Antibody mutations against a Rho termination factor-like domain protein

A lone tryptophan, with its broad indole ring, sits on a strand of the target, a Rho termination factor-like N-terminal domain-containing protein from Bacillaceae.

Target sequence: MKFYGHGIVWDKDNDKALCTFENGEYETDDQRAIDLLTEAGFEHDAEEPKSITEMGVPDLKKLAKQQGIEGYSKMDKEELLAVLVSE

Starting antibody Fv: VH: QVQLVQSGAEVKKPGASVKVSCKASGYTFTTHDINWVRQATGQGLEWMGWMAPYNGDTGYAQKFQGRVTMTRNTSISTAYMELSSLRSEDTAVYYCARPSDEGYIYYYNGMGVWGQGTTVTVSS VL: QSVLTQPPSVSAAPGQKVTISCSGSSSNIGSRRVYWYQQLPGTAPKLLIYSNNKRPSGIPDRFSGSKSGTSATLGITGLQTGDEADYYCGTGDNSPNERNVFGGGTKLTVL

This is the structural model for those sequences.
């Protein structure tokens, strides 16, 4: 997940830098950093599940149903990915 | 106790420069940005910019671009604001301020700690 | 000229309540956190409200903040003569090109 900010963010519990922004950006997959930066209100890109492109058609249809997408039962994998990975 | 202690009052002529110091104590100087805010007599608060003591990065308000320089000396936990080409309208109290310590990380969270202010008078 | 608009003054009697408005735009109040500061005569500002509606330690609960759309409000109940001060709203965040701004200030008189 990519975050946008400036300077240094200090981690109080670990008494060290959580991150330093490079050219106004910081990218991490560390869930603790993601949770702390999100809770603090740092601007960030939307995250898309990377596993979605690796899912089979049955699982993609289940996800599309959960999101309220109409016509999902007749879609192939490419159509499902296009609807689920848009944005 | 967390404190920001500023240098004393200054009297300057138009065209001169002023450099105000802000000494931090009671916390690790490099963990929080330092902001500078000024207030002319009988006027509101005006944000001038921020400086990150960790690396010296700055961001200045557009109004002060080209006239303000914000620096630090981390070995003495001191921030500086220098304003050049002074005019009578620069007569104000100048404050340094630091974000509050709320939450699990240090980030901008309102200016919770303020210096006592430094009066700068620019008179012809 | 202030980007955030506050009434120049408000007044109320001791024990009453007052609200102070702060009007901005989608680019500041609408998308950023709002802060409130109290400035007693001859003193540095003091943080009253952070992150729209939260109180720092030591700020009594008769001070409250709220935000809706592009406007913010400071509420003060149980007014005391010691509440006579200037009150400023402000916005700021951790964006790379952040420009912190203040409102023009509101003088509270307790009559």
């Amino acid at each position: 997940m990519k975050f946008y900010g400036h300077g240094i963010v200090w981690d109080k519990d670990n008494d060290k830098a959580l991150c330093t922004f490079e050219n106004g950006e910081y990218e991490t997959d560390d869930q603790r950093a993601i949770d702390l930066l999100t809770e603090a209100g740092f601007e960030h890109d939307a995250e898309e599940p990377k596993s979605i492109t690796e899912m089979g058609v049955p699982d993609l249809k289940k996800l599309a149903k959960q999101q309220g997408i109409e016509g999902y039962s007749k879609m192939d994998k490419e159509e499902l990915l296009a609807v689920l990975v848009s944005e | 106790q967390v404190q920001l202690v500023q240098s004393g009052a200054e009297v300057k002529k138009p065209g001169a420069s002023v450099k105000v110091s802000c000494k931090a104590s009671g916390y690790t100087f490099t963990t929080h940005d330092i902001n500078w805010v000024r207030q002319a007599t009988g006027q509101g608060l005006e944000w001038m910019g921020w400086m990150a003591p960790y690396n010296g990065d700055t961001g200045y308000a557009q109004k002060f671009q080209g006239r303000v320089t914000m620096t630090r000396n981390t070995s003495i936990s001191t921030a500086y604001m220098e304003l050049s080409s002074l005019r009578s309208e620069d007569t104000a109290v100048y404050y340094c301020a630091r974000p509050s310590d709320e939450g699990y990380i240090y980030y901008y969270n309102g200016m919770g700690v303020w210096g006592q202010g430094t009066t700068v008078t620019v008179s012809s | 000229q202030s980007v955030l608009t506050q009434p120049p003054s408000v007044s109320a009697a001791p024990g009453q309540k007052v609200t102070i408005s702060c009007s901005g735009s989608s680019s500041n109040i609408g998308s950023r956190r709002v802060y409130w500061y109290q400035q007693l005569p001859g003193t540095a500002p003091k943080l009253l409200i952070y992150s729209n509606n939260k109180r720092p330690s030591g700020i009594p609960d008769r001070f409250s903040g709220s935000k809706s759309g592009t406007s913010a409000t400071l509420g003060i109940t149980g007014l005391q003569t010691g509440d006579e001060a200037d009150y400023y709203c402000g916005t700021g965040d951790n964006s790379p090109n952040e420009r912190n701004v203040f409102g023009g200030g509101t003088k509270l008189t307790v009559l």

That tryptophan, Trp10, shares the site with loop residues such as His6, Gly7 and Ile8 and a helix bearing Leu36, Glu39 and Ala40. Antibody residues are marked heavy or light and numbered sequentially along each chain; unmarked residues are the target's. All structures and binding outcomes here were computed, and none came from an assay. Each trial mutated the best design so far, called the reference.

Trial 1. The variant with heavy Ile105Tyr in CDR-H3 and light Asn94Val in CDR-L3 was predicted to be a worse binder than the starting reference. One mutation added an aromatic ring and the other removed a polar amide. Neither design could be placed reliably on the target, so contacts could not explain the result.

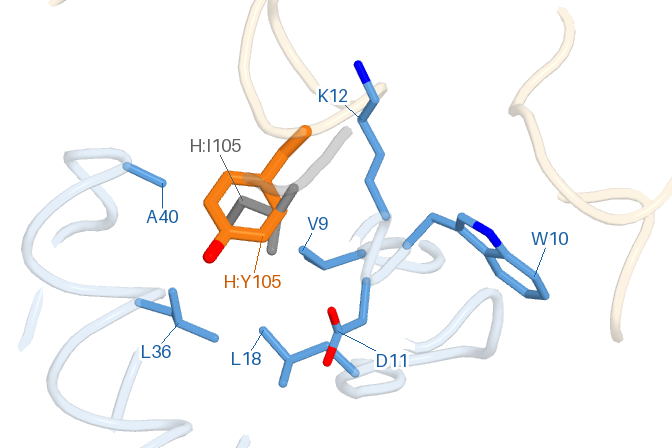
Heavy Ile105Tyr is shown with the old side chain gray, the new one orange, and target residues including Val9, Trp10 and Leu36 blue. Each close-up shows one of several predicted models, with close polar atoms joined by dashes; the description keeps to bonds found in a majority of the models.

Trial 2. When heavy Trp50Asn was introduced into CDR-H2, predicted binding weakened. Losing a large aromatic surface may have cost packing, but the binding geometry remained uncertain. The starting design stayed as the reference.

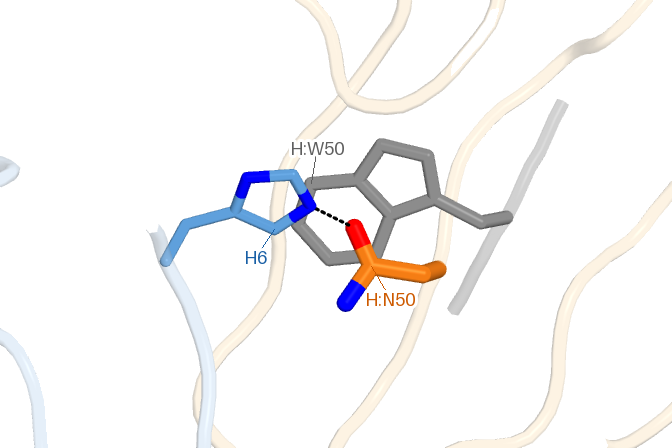
Heavy Trp50Asn is shown with target His6.

Trial 3. For heavy Asp33Asn in CDR-H1 with light Arg99Pro in CDR-L3, the prediction was improved binding, and both were carried forward. A credible complex now emerged: heavy Asn33 lay against Gly7 and hydrogen-bonded to the Ile8 backbone, while light Pro99 rested on His6. Compact side chains plausibly suited this loop, though neither mutation could be credited alone.

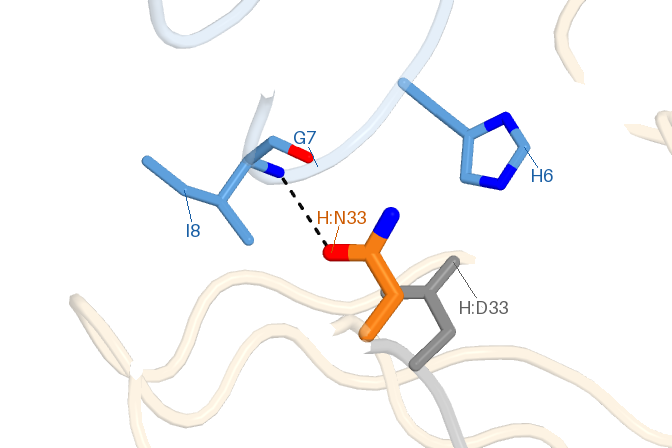
Heavy Asp33Asn is shown with target His6, Gly7 and Ile8.

Trial 4. The heavy Thr30Ile variant, in CDR-H1, was modelled as a better binder and became the reference. Threonine had only grazed Ile8, whereas isoleucine packed against Trp10. A medium-sized aliphatic side chain probably offered the indole a well-fitting nonpolar partner.

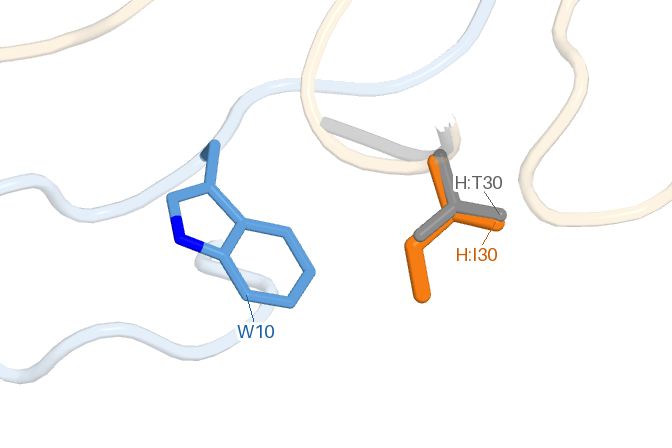
Heavy Thr30Ile is shown with target Trp10.

Trial 5. Introducing heavy Ile30Tyr with heavy Asp57Leu in CDR-H2 greatly weakened predicted binding. Heavy Tyr30 still met Trp10, and heavy position 57 traded a glancing contact with Phe21 for one with Thr20. Heavy Tyr54 lost its packing against Thr20, suggesting that one or both mutations disturbed the neighbouring fit.

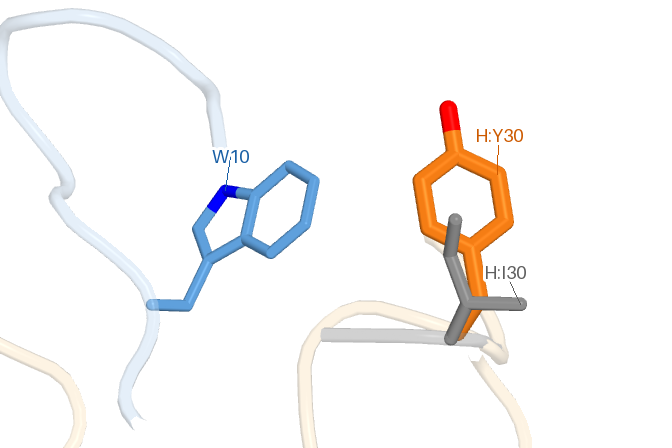
Heavy Ile30Tyr is shown with target Trp10.

Trial 6. For heavy Asp57Ser with heavy Tyr106Arg in CDR-H3, the prediction was much weaker binding, with no dependable placement. Heavy Asp57 had merely brushed Phe21, but heavy Tyr106 had packed against Trp10 and Lys12 and shared a backbone-to-backbone hydrogen bond with Trp10. A positive charge beside Lys12 was a plausible, though unisolated, cause.

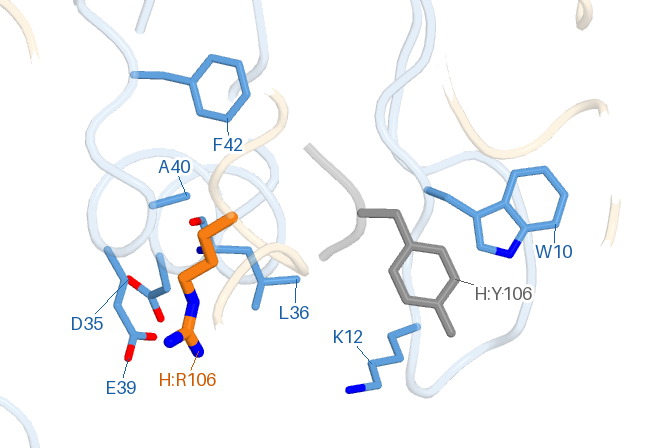
Heavy Tyr106Arg is laid onto the earlier design's pose, with target residues including Trp10, Lys12 and Glu39.

Trial 7. The variant with heavy Asn55Pro in CDR-H2 and heavy Tyr107Arg in CDR-H3 was predicted to bind far worse, and its position was unresolved. Heavy Asn55 had skimmed Thr20. Heavy Tyr107 had nestled among His6, Val9 and Phe42, hydrogen-bonding to the side chain and backbone of His6. Arginine may have suited that partly nonpolar patch poorly, or proline may have strained its own loop.

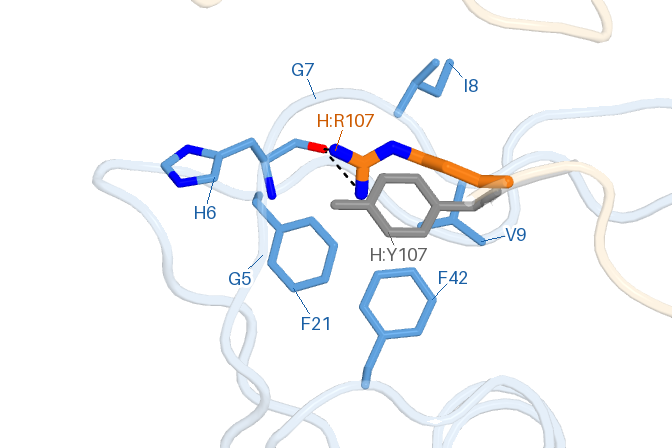
Heavy Tyr107Arg is shown with target residues including His6, Val9 and Phe42.

Trial 8. When heavy Ala52Thr was introduced into CDR-H2, computed binding weakened. Alanine had rested on Gly7; threonine reached Ile8 as well, but heavy Tyr104 lost its contact with Glu39. With these particular neighbours, the branched side chain may have shifted the antibody's seating.

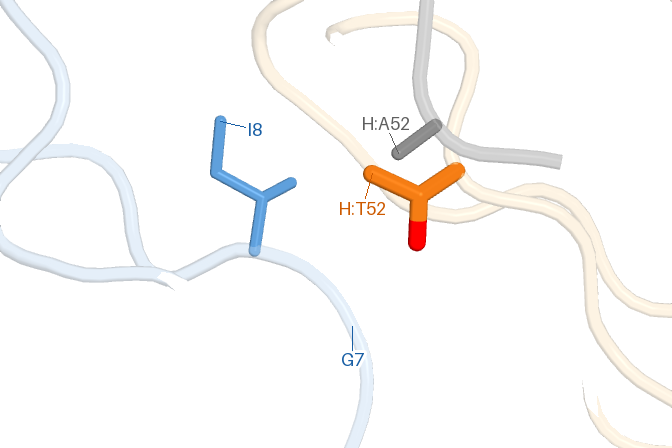
Heavy Ala52Thr is shown with target Gly7 and Ile8.

Trial 9. For heavy Thr31Ile in CDR-H1, the prediction was a large loss of binding. Threonine had packed against Trp10, and the variant had no reliable placement. Isoleucine kept the branching but replaced the hydroxyl with an ethyl group, so small size or polarity probably mattered.

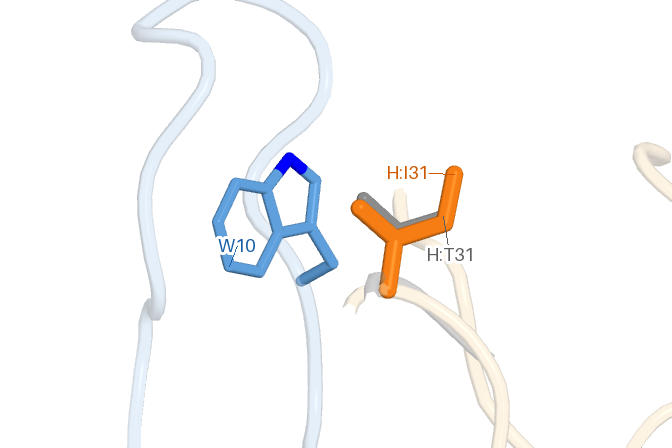
Heavy Thr31Ile is shown with target Trp10.

Trial 10. The variant combining heavy Thr31Ile and heavy Asn55Tyr was predicted to be a far worse binder than the reference. Again the complex was uncertain. An aromatic ring where heavy Asn55 had scarcely reached Thr20 did not rescue the mutation beside Trp10.

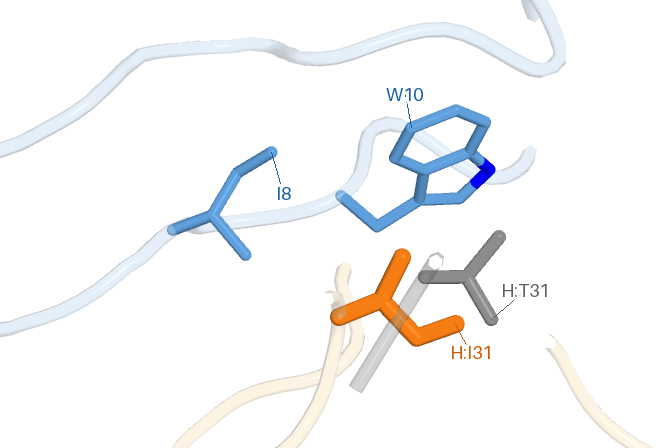
Heavy Thr31Ile is shown with target Ile8 and Trp10.

Trial 11. Introducing heavy Asn33Ala sharply weakened predicted binding and left no trustworthy geometry. Asparagine had lain against Gly7 and hydrogen-bonded to the Ile8 backbone. A methyl group cannot make that bond, which likely contributed to the loss.

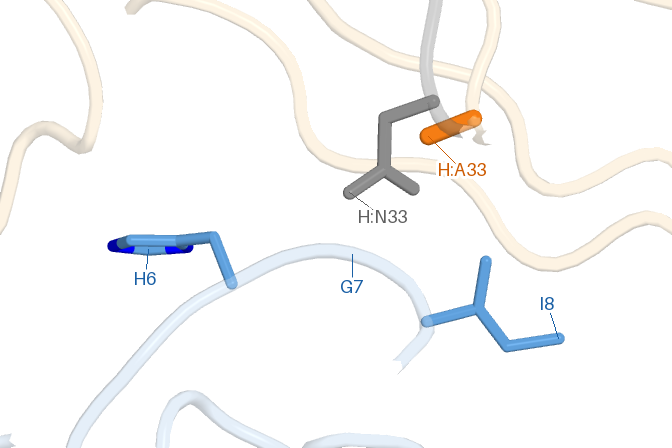
Heavy Asn33Ala is shown with target His6, Gly7 and Ile8.

Trial 12. For heavy Thr31Leu, the computed outcome was much weaker binding. Threonine's contact with Trp10 gave way to an unsettled complex. Two differently branched hydrocarbons had now fared badly here, reinforcing the case for a small, polar side chain.

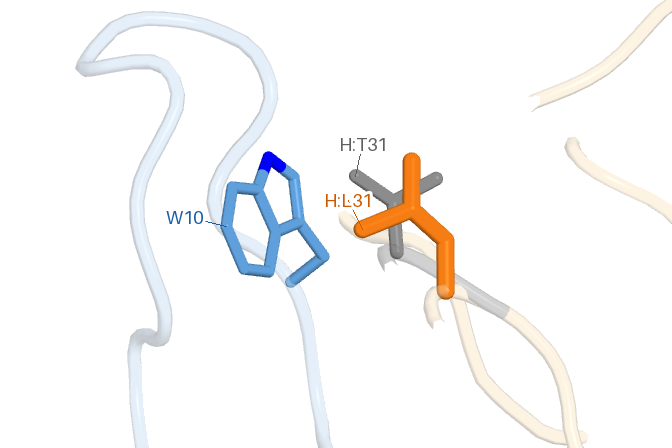
Heavy Thr31Leu is shown with target Trp10.

Trial 13. The heavy Asn33Leu variant was modelled as a far worse binder. Leucine, similar in shape but nonpolar, lost the Gly7 packing and the hydrogen bond, and only brushed Ile8. Heavy Ala52 also parted from Gly7, heavy Tyr54 from Thr20, and heavy Ile105 from Phe42. The polar contact apparently helped seat the wider interface.

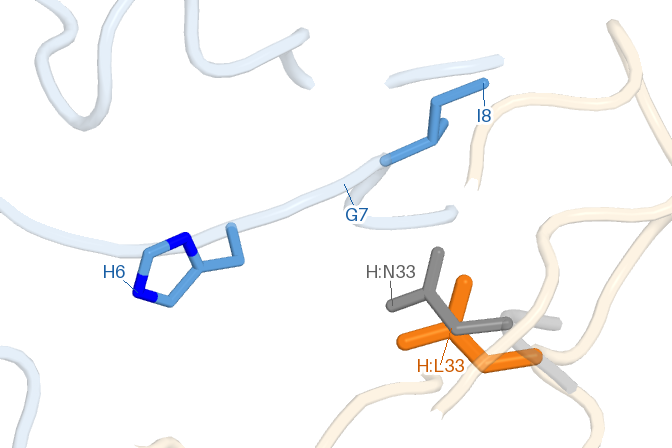
Heavy Asn33Leu is shown with target His6, Gly7 and Ile8.

Trial 14. When heavy Tyr54Thr was introduced into CDR-H2, predicted binding fell steeply. Tyrosine had spanned Ile8, Trp10, Ala17 and Thr20, whereas threonine reached only Ile8, and heavy Tyr104 came away from Glu39. This broad patch seemed to need the reach of a ring.

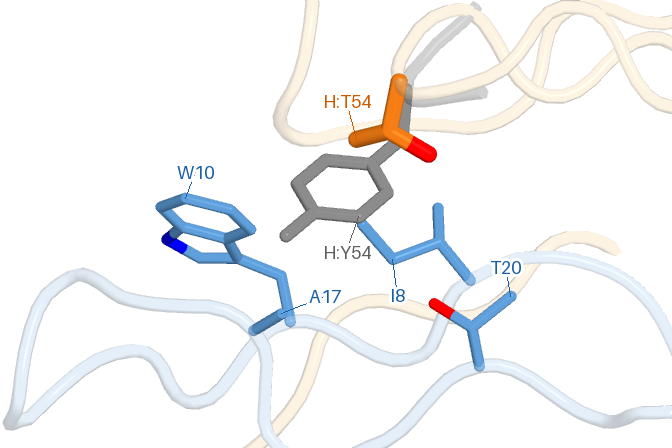
Heavy Tyr54Thr is shown with target Ile8, Trp10, Ala17 and Thr20.

Trial 15. For heavy Asn33Asp with heavy Ala52Thr, the prediction was improved binding, and this variant became the reference. The restored aspartate kept the Gly7 packing and Ile8 backbone bond, while heavy position 52 moved from Gly7 to Ile8. Heavy Tyr107 gained packing against Ala40, heavy Tyr108 met His6, and light Arg33 hydrogen-bonded to the Gly41 backbone. In exchange, heavy Ile105 left Phe42, and heavy Tyr104 and heavy Tyr107 lost their bonds to the Lys12 and His6 backbones, respectively. Because heavy Ala52Thr alone had been unfavourable, its effect may have depended on heavy position 33, although the aspartate was not tried alone in this background.

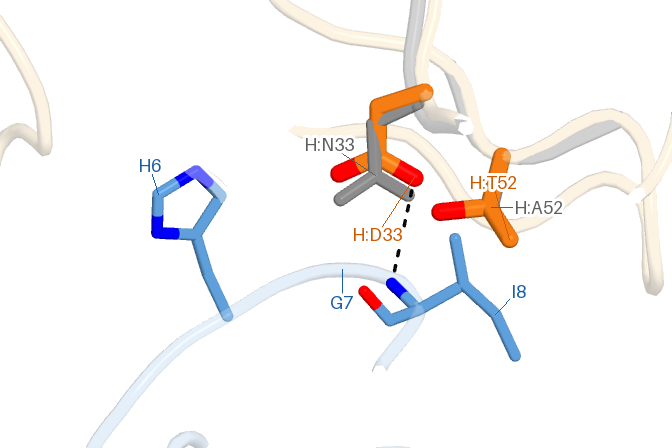
Heavy Asn33Asp and heavy Ala52Thr are shown with target His6, Gly7 and Ile8, the old binder laid onto the new pose.

Trial 16. The variant with heavy Tyr108Ser in CDR-H3 and light Arg33Asn in CDR-L1 was predicted to be a worse binder. Serine kept only a trace of the His6 contact, and asparagine grazed Ala40 instead of bonding to Gly41. Both were probably too short to preserve those contacts, and a regained backbone bond between heavy Tyr104 and Lys12 did not compensate.

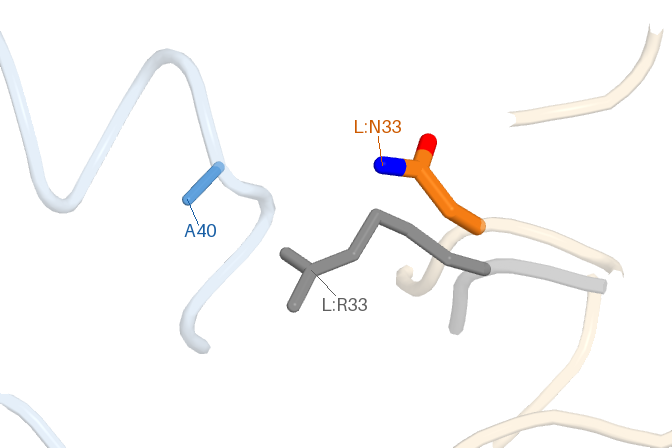
Light Arg33Asn is shown with target Ala40, the old binder laid onto the new pose.

Trial 17. Introducing heavy Asp33Asn with light Asn94Arg greatly weakened computed binding. Heavy position 33 kept its contacts, and light position 94, previously without a steady partner, formed a salt bridge with Glu43. Heavy Ile105 regained Phe42, and heavy Tyr107 exchanged Ala40 for packing and a hydrogen bond at His6, while light Arg33 lost its Gly41 bond. These trades did not explain so large a drop, though heavy Asn33 with heavy Thr52 had also fared poorly in trial 8.

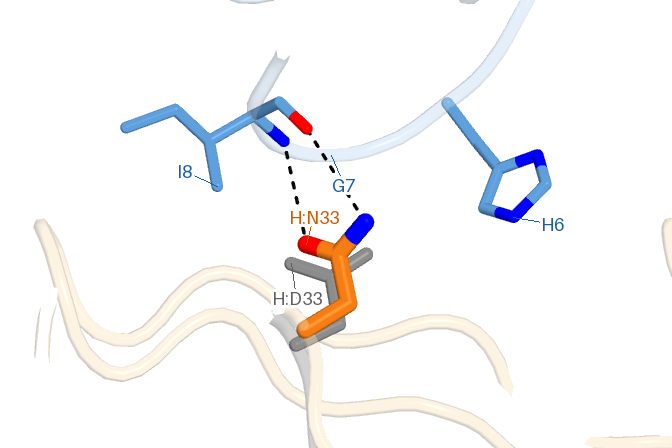
Heavy Asp33Asn is shown with target His6, Gly7 and Ile8.

Trial 18. For heavy Tyr104Arg with heavy Ile105Pro in CDR-H3, the prediction was weaker binding. Arginine swapped packing against Glu39 for a salt bridge with Asp13. Proline kept Val9 and Leu36 but gave up Trp10 and Ala40. Hydrogen bonds from heavy Asp101 to Lys12 and light Arg33 to Gly41 also disappeared, and together these losses seemingly outweighed the new charge pair.

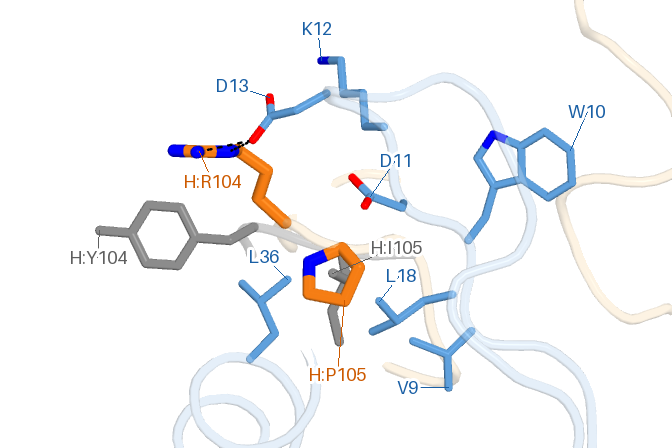
Heavy Tyr104Arg and heavy Ile105Pro are shown with target residues including Val9, Trp10, Asp13 and Leu36.

The best design overall came from trial 15 and differed from the start by heavy Thr30Ile, heavy Ala52Thr and light Arg99Pro. It was predicted to bind far better than the start, with moderate confidence in its interface.

Final sequence: VH: QVQLVQSGAEVKKPGASVKVSCKASGYTFITHDINWVRQATGQGLEWMGWMTPYNGDTGYAQKFQGRVTMTRNTSISTAYMELSSLRSEDTAVYYCARPSDEGYIYYYNGMGVWGQGTTVTVSS VL: QSVLTQPPSVSAAPGQKVTISCSGSSSNIGSRRVYWYQQLPGTAPKLLIYSNNKRPSGIPDRFSGSKSGTSATLGITGLQTGDEADYYCGTGDNSPNEPNVFGGGTKLTVL

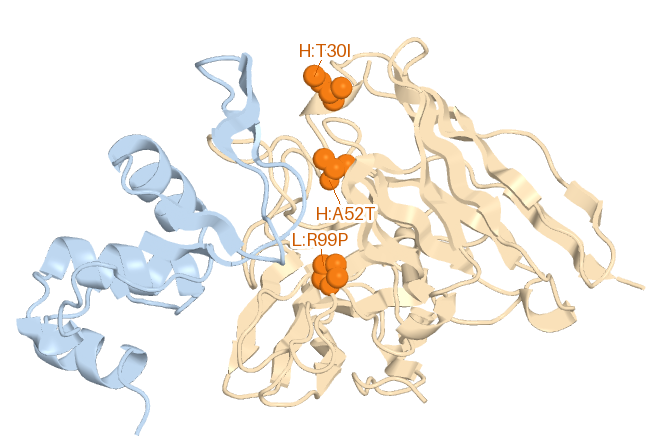
The final complex shows the target pale blue, the binder pale orange, and side chains differing from the start as orange spheres.

The predictions favoured a binder that surrounded Trp10, with a medium aliphatic side chain at heavy 30, a small threonine at heavy 31, isoleucine at heavy 105, and aromatic rings at heavy 54 and 106. Along the loop from His6 to Ile8, they favoured a short hydrogen-bonding side chain at heavy 33, best as aspartate paired with heavy Thr52, while heavy Trp50, heavy Tyr108 and light Pro99 covered His6. Heavy Tyr107 against Val9, Ala40 and Phe42, light Arg33 reaching Gly41, and CDR-H3 backbone bonds to Trp10 and Lys12 extended the interface. The predictions disfavoured larger hydrocarbons at heavy 31, nonpolar residues at heavy 33, and shrinking heavy 50 or 54. On the evidence of paired mutations only, they also argued against replacing CDR-H3 tyrosines with arginine or trading packing for a salt bridge.